Client: The target is a YdhG-like domain-containing protein from the Terrabacteria group, with this sequence: MFRYNADATAYIESRVSPQREICQALRELILGNFQHMVEEYKWRYPAYYYQRRRICLIGGFKHHANIELFYGAHLKDSKGQIAGLGKHTRHIKFTSLKEIDAPYLVDLVQQSITLSQTNPRR

The starting nanobody, numbered sequentially along its chain, is: QVQLVESGGGLVQAGGSLRLSCTASGRTSGIFLMAWFRQAPGKEREFLATVFFLSGKTYYMDSVKGRFTISRDKGKNTVYLQMDSLKPEDTAVYYCTANIVTGEKGIYWGQGTQVTVSS

In silico complex, binder last:
């Protein structure tokens, strides 16, 4: 029934505004649109797994919040918002709730799920 | 096409109350969240409160916490903003927004409703 991880909840609720609200929106997006997504608390962050494959994590920091996409370098990025220099893991940065584009982010998470199923052990 | 229609704005005395509503019309399955923003003259549009349509969880900016209450009616695709203890500083155009993730996907904004709080 309940899909929230308790440690992830404590993490999110301990963030300052607006990072707390941004992280909650990202969490709702990931869990609300992907019924089999599992929330864990890993590496001191809320982390999201689909069929035991890691997909993304979220974090709230002093001036922004991130979604970290483990397959980020390999996604088709229709809006060009994926940043970073990692070989695989990339991120999108948010400074306010108005920057959250749910249809765009849902597409990126779906692409990540697809890649995780064709690239095991990633 | 999805349209957001706000109502409930107007003129009110300081200390008074207003209730705003916003309804998403058209094919509106898959609402992820609805939220209220406001824009005072000469200022940037600021976030006030949001409600996530699946969980019903709500969040508020500190400036309105305790005075403003956001709620939703899932069956009517409607969000409300109950504004109590209004101050002249709350004078602004209030905007409703919706993030929709299935069907007619996108981020939608209403045209806004004026709230004026007199001293």
């Amino acid at each position: 029934m309940f899909r929230y991880n308790a440690d992830a909840t404590a993490y999110i609720e301990s963030r300052v505004s607006p990072q707390r609200e941004i992280c909650q929106a990202l969490r709702e997006l990931i869990l609300g649109n992907f019924q089999h997504m599992v929330e864990e608390y890993k590496w001191r962050y809320p982390a999201y797994y689909y069929q035991r494959r890691r997909i993304c994590l979220i974090g709230g920091f002093k001036h922004h919040a991130n979604i970290e996409l483990f397959y980020g370098a390999h996604l088709k990025d229709s809006k060009g918002q994926i940043a970073g220099l990692g070989k695989h893991t990339r991120h999108i940065k948010f400074t306010s709730l108005k920057e959250i584009d749910a249809p765009y982010l849902v597409d990126l998470v779906q692409q990540s799920i697809t890649l995780s199923q064709t690239n095991p052990r990633r | 096409q999805v349209q957001l229609v706000e109502s409930g704005g107007g003129l009110v005395q300081a200390g008074g109350s207003l209730r705003l509503s916003c309804t998403a019309s058209g094919r509106t399955s898959g609402i992820f969240l609805m939220a209220w923003f406001r824009q005072a003259p000469g200022k940037e549009r600021e976030f006030l409160a949001t409600v996530f349509f699946l969980s019903g969880k709500t969040y508020y900016m500190d400036s309105v916490k305790g005075r403003f209450t956001i709620s939703r009616d899932k069956g009517k695709n409607t969000v409300y903003l109950q504004m109590d203890s209004l101050k002249p500083e709350d004078t602004a155009v209030y905007y409703c927004t919706a993030n929709i993730v299935t069907g007619e996907k996108g981020i939608y904004w209403g045209q806004g409703t004026q709230v004026t709080v007199s001293s």

Consultant: Nothing here has been made or tested, so all structures and binding effects are predictions.

Client: Tell me whether Tyr59Phe+Asn99Ser affects how the nanobody binds the target.

Consultant: It seems to: predicted binding weakens. The swaps remove a hydroxyl in CDR2 and shorten a polar side chain in CDR3. Neither design docks reliably, so contacts can't explain the loss.

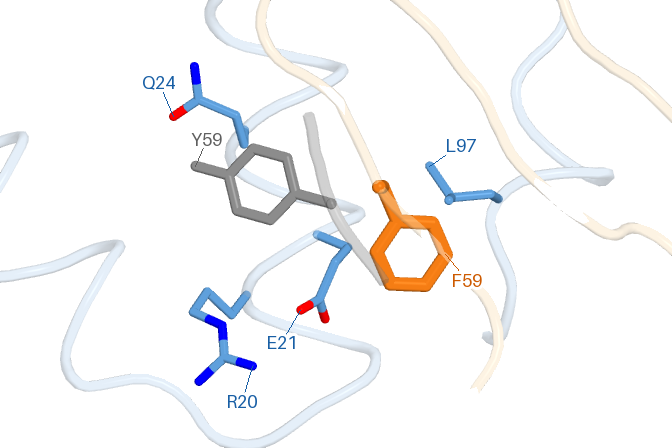
Tyr59Phe near target Arg20, Glu21, Gln24 and Leu97, with the old side chain gray, the new one orange and target residues blue. Only one of the repeated predictions is pictured each time, with dashes for its possible hydrogen bonds; some don't hold up in repeat predictions, and the text doesn't count them.

Client: Would Phe52Leu+Gly103Ser likely compromise the hold on the target?

Consultant: Yes, the predicted hold loosens. CDR2 loses an aromatic ring and CDR3 a flexible glycine, but with the docking still uncertain, I can't blame either.

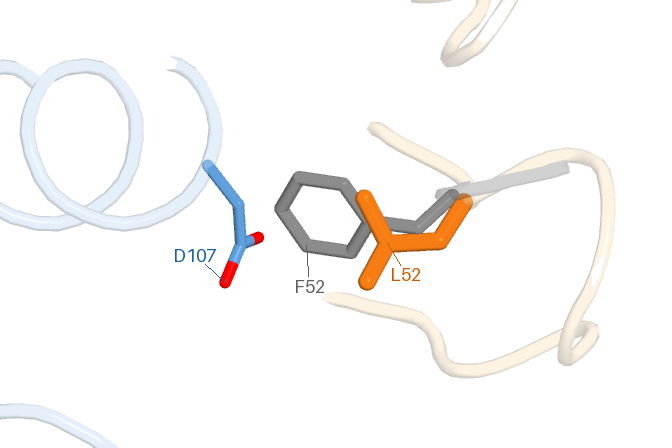
Phe52Leu near target Asp107, with the old binder laid onto the new pose.

Client: True or false: the Phe32Tyr mutant binds less tightly than the parent sequence, which is still the starting design.

Consultant: True, it is predicted to bind less tightly. The swap adds a hydroxyl to a CDR1 ring, whose place on the target is unclear both before and after.

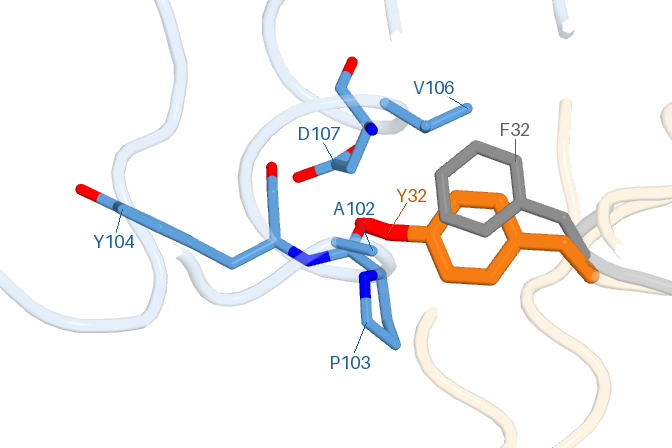
Phe32Tyr near target Ala102, Pro103, Tyr104, Val106 and Asp107, with the old binder laid onto the new pose.

Client: Quick sanity check on Ser29Phe: gain, loss, or wash?

Consultant: A predicted loss. A large hydrophobic ring replaces a small polar group in CDR1, and there is still no dependable binding arrangement to interpret.

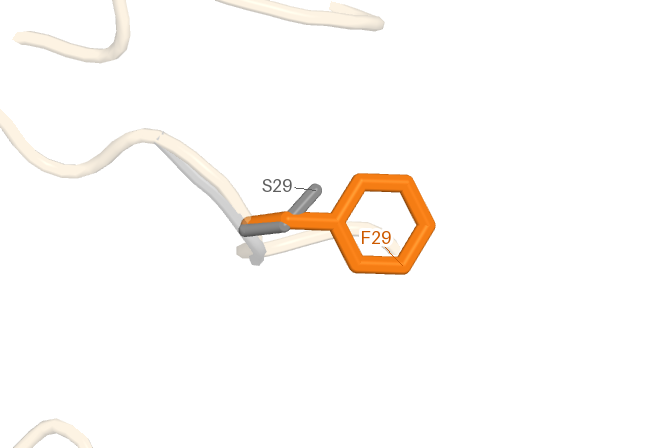
Ser29Phe, with the old binder laid onto the new pose and no target residue close enough to draw.

Client: Evaluate Ile100Leu+Glu104Ser: better binder, worse binder, or equivalent?

Consultant: A far better binder in the prediction, and the new parent sequence. The nanobody now settles into a credible position. In CDR3, its Leu100 only grazes target Ala102 and Pro103, and its Ser104 brushes target Lys79, too lightly to explain such a gain. Moving a side-chain branch and removing a negative charge may let the loop sit better, but I can't credit either swap separately.

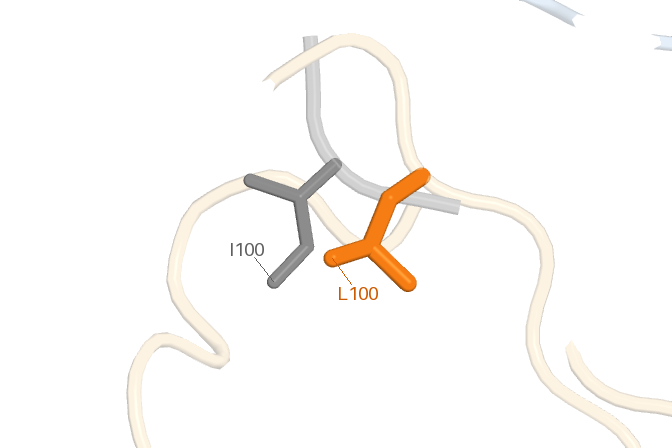
Ile100Leu, with no target residue close enough to draw.

Client: Tell me whether Phe32Tyr affects binding in this new parent sequence.

Consultant: It seems to: predicted binding weakens sharply. The binder's Phe32 rests against target Ala25, Leu29 and Ala102, a hydrophobic patch. Tyrosine keeps Leu29 and Ala102 but loses Ala25, and the binder's Asn99 loses its hydrogen bonds to the backbone of target Leu97 and Ile100. I infer that the polar hydroxyl suits this patch poorly and disturbs neighboring CDR3.

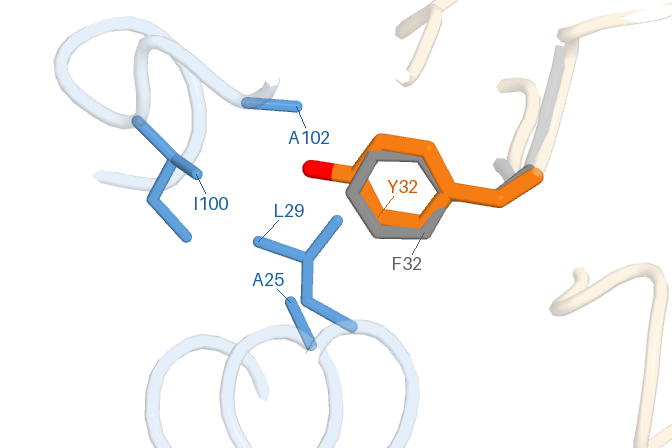
Phe32Tyr near target Ala25, Leu29, Ile100 and Ala102.

Client: Would Thr102Met likely compromise the hold?

Consultant: Yes, the modelled hold weakens. At this CDR3 position, threonine and methionine both just skim target Pro103. The longer side chain finds no extra packing, though the contacts don't show why it does worse.

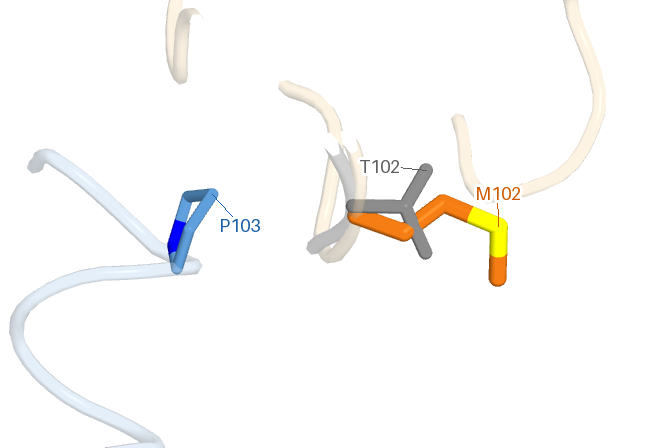
Thr102Met beside target Pro103.

Client: True or false: the Thr102Tyr+Gly106Ile mutant binds less tightly than the parent sequence.

Consultant: True, far less tightly by prediction. The binder's Tyr102 hardly reaches target Pro103, just like the threonine. Also in CDR3, Gly106 lies loosely along target Ile100, Asp101, Ala102 and Pro103, whereas isoleucine presses against Asp101 alone. Either bulkier residue might strain the loop, and this pair can't tell us which.

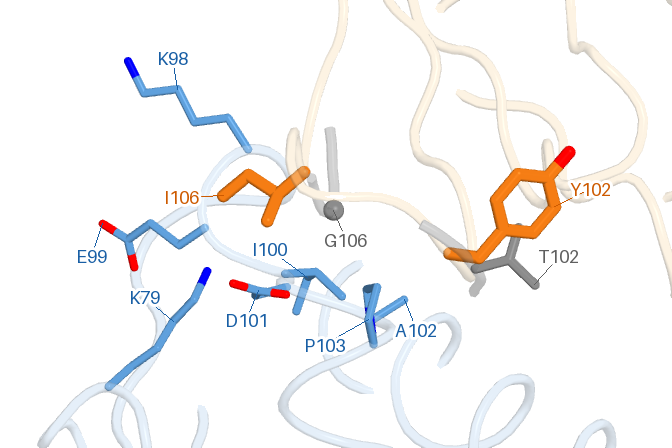
Thr102Tyr+Gly106Ile near target Lys79 and the stretch from Lys98 to Pro103.

Client: Quick sanity check on Tyr59Trp: gain, loss, or wash?

Consultant: A large predicted loss. The binder's Tyr59 hydrogen-bonds to target Glu13 and lies against Glu13, Arg20, Glu21 and Gln24. With tryptophan, the nanobody no longer docks convincingly. Tyrosine probably suits this polar surface because it combines a compact, flat ring with a well-placed hydroxyl.

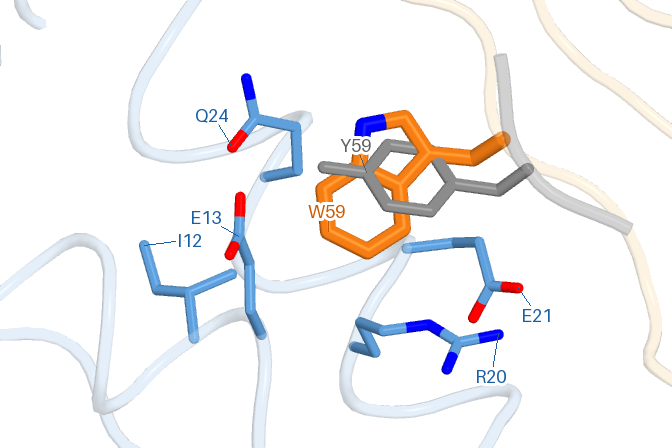
Tyr59Trp near target Ile12, Glu13, Arg20, Glu21 and Gln24.

Client: Evaluate Leu54Trp: better binder, worse binder, or equivalent?

Consultant: A better binder, as modelled, so it becomes the parent sequence. In CDR2, Leu54 leans on target Phe2, while tryptophan makes only glancing contact with target Glu28. The larger ring offers more surface for packing, but these contacts don't account for the gain.

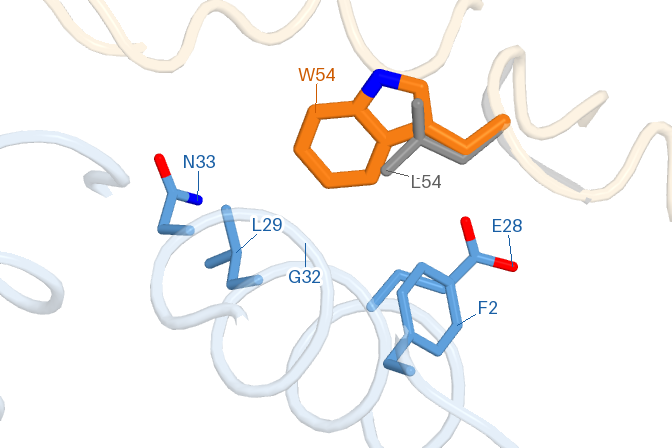
Leu54Trp near target Phe2, Glu28, Leu29, Gly32 and Asn33.

Client: Tell me whether Gly106Phe affects binding.

Consultant: It seems to: predicted binding improves, and the swap joins the parent sequence. Where glycine only skirts the target, phenylalanine packs against target Ile100 and Asp101. The binder's Trp54 also gains packing with target Leu29. The new ring plausibly covers nonpolar surface that glycine leaves open, helping to seat the whole nanobody.

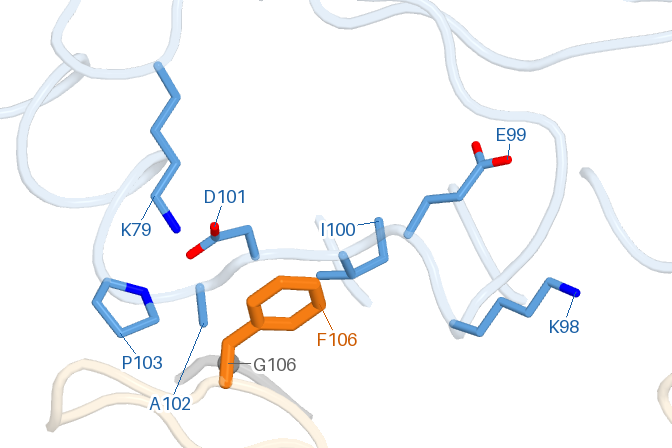
Gly106Phe near target Lys79 and the stretch from Lys98 to Pro103.

Client: Would Leu33Ile+Leu100Asp likely compromise the hold?

Consultant: Yes, severely, according to the prediction. In the parent sequence, CDR1's Leu33 lightly touches target Ala25 and Leu97, and CDR3's Leu100 grazes target Ala102 and Pro103. The mutant has no reliable placement. A charge near those nonpolar residues could be costly, but so could the altered branching at 33.

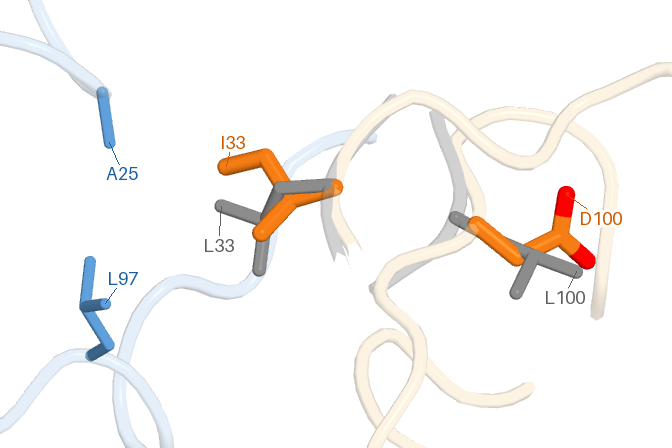
Leu33Ile+Leu100Asp near target Ala25 and Leu97, with the mutant laid onto the earlier design's pose.

Client: True or false: the Phe106Ala mutant binds less tightly than the parent sequence.

Consultant: True, its computed binding is weaker. Alanine still meets target Asp101 but loses target Ile100, and the binder's Trp54 gives up its packing with target Leu29. This largely undoes what phenylalanine brings, supporting the idea that reaching Ile100 matters.

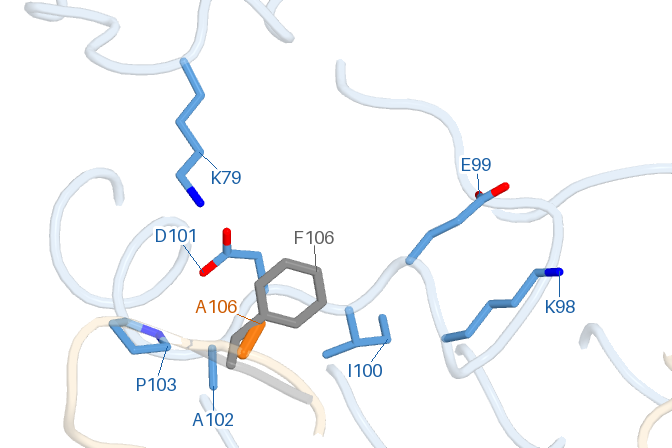
Phe106Ala near target Lys79 and the stretch from Lys98 to Pro103.

Client: Quick sanity check on Leu33Ile alone: gain, loss, or wash?

Consultant: A large predicted loss, with the docking again uncertain. Leucine's faint contact with target Ala25 and Leu97 doesn't explain it. Isoleucine branches closer to the backbone, which may upset how the binding loops are supported. Since this swap is damaging by itself, the earlier pair says little about Leu100Asp.

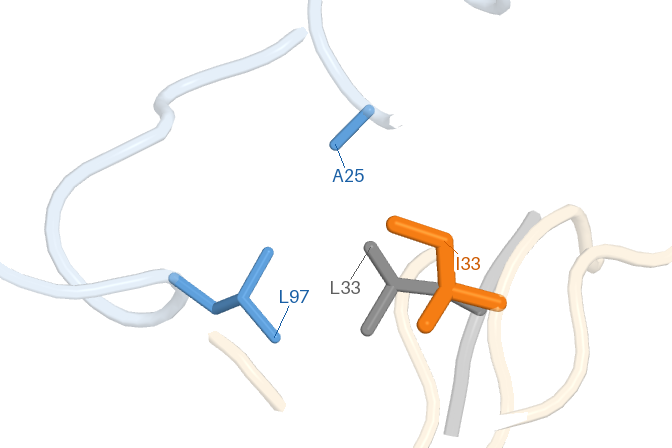
Leu33Ile near target Ala25 and Leu97.

Client: Evaluate Tyr59Asp+Phe106Tyr: better binder, worse binder, or equivalent?

Consultant: A far worse binder in the prediction, with no trustworthy position on the target. In the parent sequence, Tyr59 hydrogen-bonds to target Glu13 and Gln24, and Phe106 rests on target Ile100 and Asp101. Aspartate removes the ring at 59 and would bring negative charge toward target Glu13 and Glu21, while tyrosine adds a hydroxyl at 106. I suspect the aspartate, but the effects aren't separated.

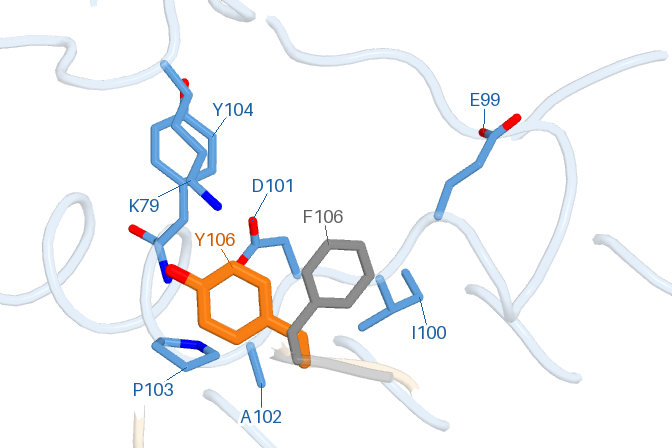
Phe106Tyr near target Lys79 and the stretch from Glu99 to Tyr104, with the mutant laid onto the earlier design's pose.

Client: Tell me whether Phe32Gln affects binding.

Consultant: It seems to: predicted binding weakens greatly. The binder's Phe32 sits against target Leu29 and Ala102, and with glutamine the docking becomes doubtful. Together with the tyrosine result, that suggests this patch favors a wholly nonpolar side chain.

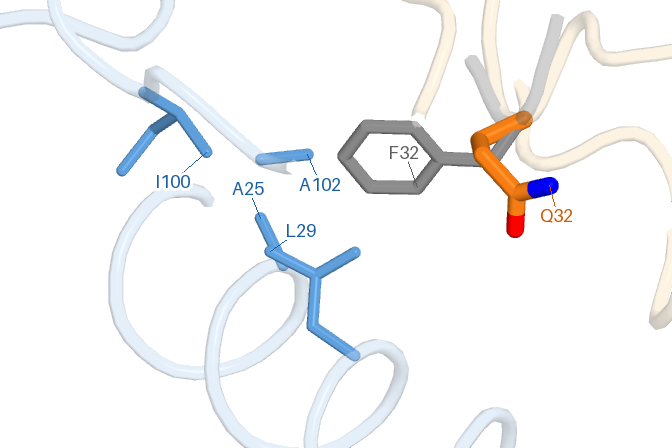
Phe32Gln near target Ala25, Leu29, Ile100 and Ala102, with the mutant laid onto the earlier design's pose.

Client: Would Leu100Val likely compromise the hold?

Consultant: Unlikely; the predicted hold stays about the same. Valine brushes target Ala102 and Pro103 as leucine does, and the binder's Ser55 loses its packing with target Phe2 at no evident cost. This lightly engaged position seems to accept a smaller hydrophobic residue. The parent sequence keeps leucine.

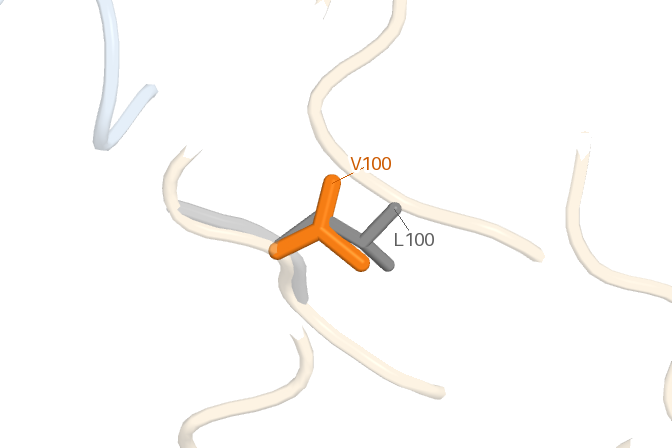
Leu100Val, with no target residue close enough to draw.

Client: True or false: the Trp54His+Tyr59Leu mutant binds less tightly than the parent sequence.

Consultant: True, it is expected to bind far less tightly. The binder's Trp54 packs against target Phe2, Glu28, Leu29 and Gly32, and histidine keeps only Phe2 and Gly32. Leucine at 59 keeps target Glu21 and Gln24, but loses the packing with Glu13 and Arg20 and tyrosine's hydrogen bonds.

Elsewhere, the binder's Thr50 comes off target Glu21, its Lys57 comes off target Tyr4, and its Asn99 loses the hydrogen bond to target Leu97's backbone. Lys57 gains packing with target Gln24, and binder Asp62 forms a salt bridge with target Arg20, but these apparently don't compensate. Either swap, or both, could be responsible.

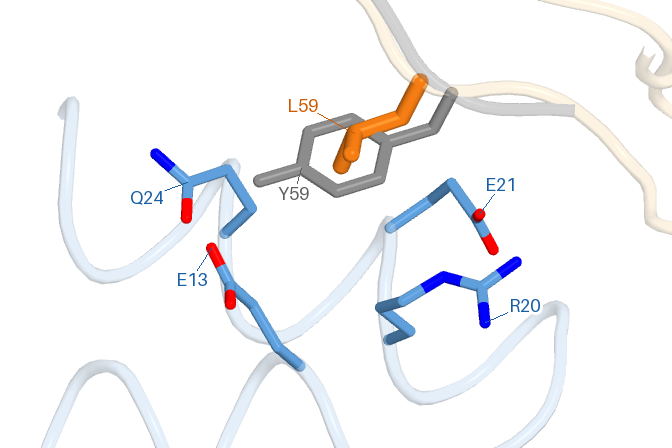
Tyr59Leu near target Glu13, Arg20, Glu21 and Gln24.

Client: Which design comes out best overall?

Consultant: The one carrying Ile100Leu+Glu104Ser+Leu54Trp+Gly106Phe, which has a confidently modelled interface and is predicted to bind far better than the start. Its sequence is: QVQLVESGGGLVQAGGSLRLSCTASGRTSGIFLMAWFRQAPGKEREFLATVFFWSGKTYYMDSVKGRFTISRDKGKNTVYLQMDSLKPEDTAVYYCTANLVTGSKFIYWGQGTQVTVSS

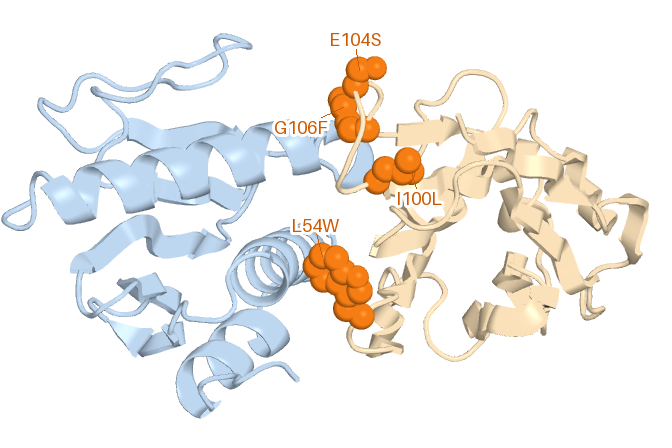
The whole final complex, with the target pale blue, the binder pale orange and side chains that differ from the start as orange spheres.

Client: So what does this target want from a binder?

Consultant: The predictions favor aromatic side chains matched to their surroundings. On the binder, that means phenylalanine at 32 against target Leu29 and Ala102, tryptophan at 54 across target Phe2, Glu28, Leu29 and Gly32, and phenylalanine at 106 over target Ile100 and Asp101. At 59 they favor tyrosine, which packs on a polar surface while hydrogen-bonding to target Glu13 and Gln24.

Polar contacts support these rings in the model: binder Asn99 bonds to the backbone of target Leu97 and Ile100, Ser55 bonds to target Glu28, and Lys57 forms a salt bridge with target Glu13. The binder's Phe52 adds packing along target Gln24, Ala25 and Glu28, as do its Phe47 and Thr50 against target Glu21 and Leu97, though none of these supporting residues is varied alone.

In CDR3, the predictions favor leucine or valine at 100 and serine at 104, whose benefit appears only together with Ile100Leu. They argue against polar groups at 32, replacing Tyr59, shrinking Phe106 and enlarging Thr102. They also disfavor isoleucine at 33, where a modest swap is very costly even though the leucine scarcely meets the target.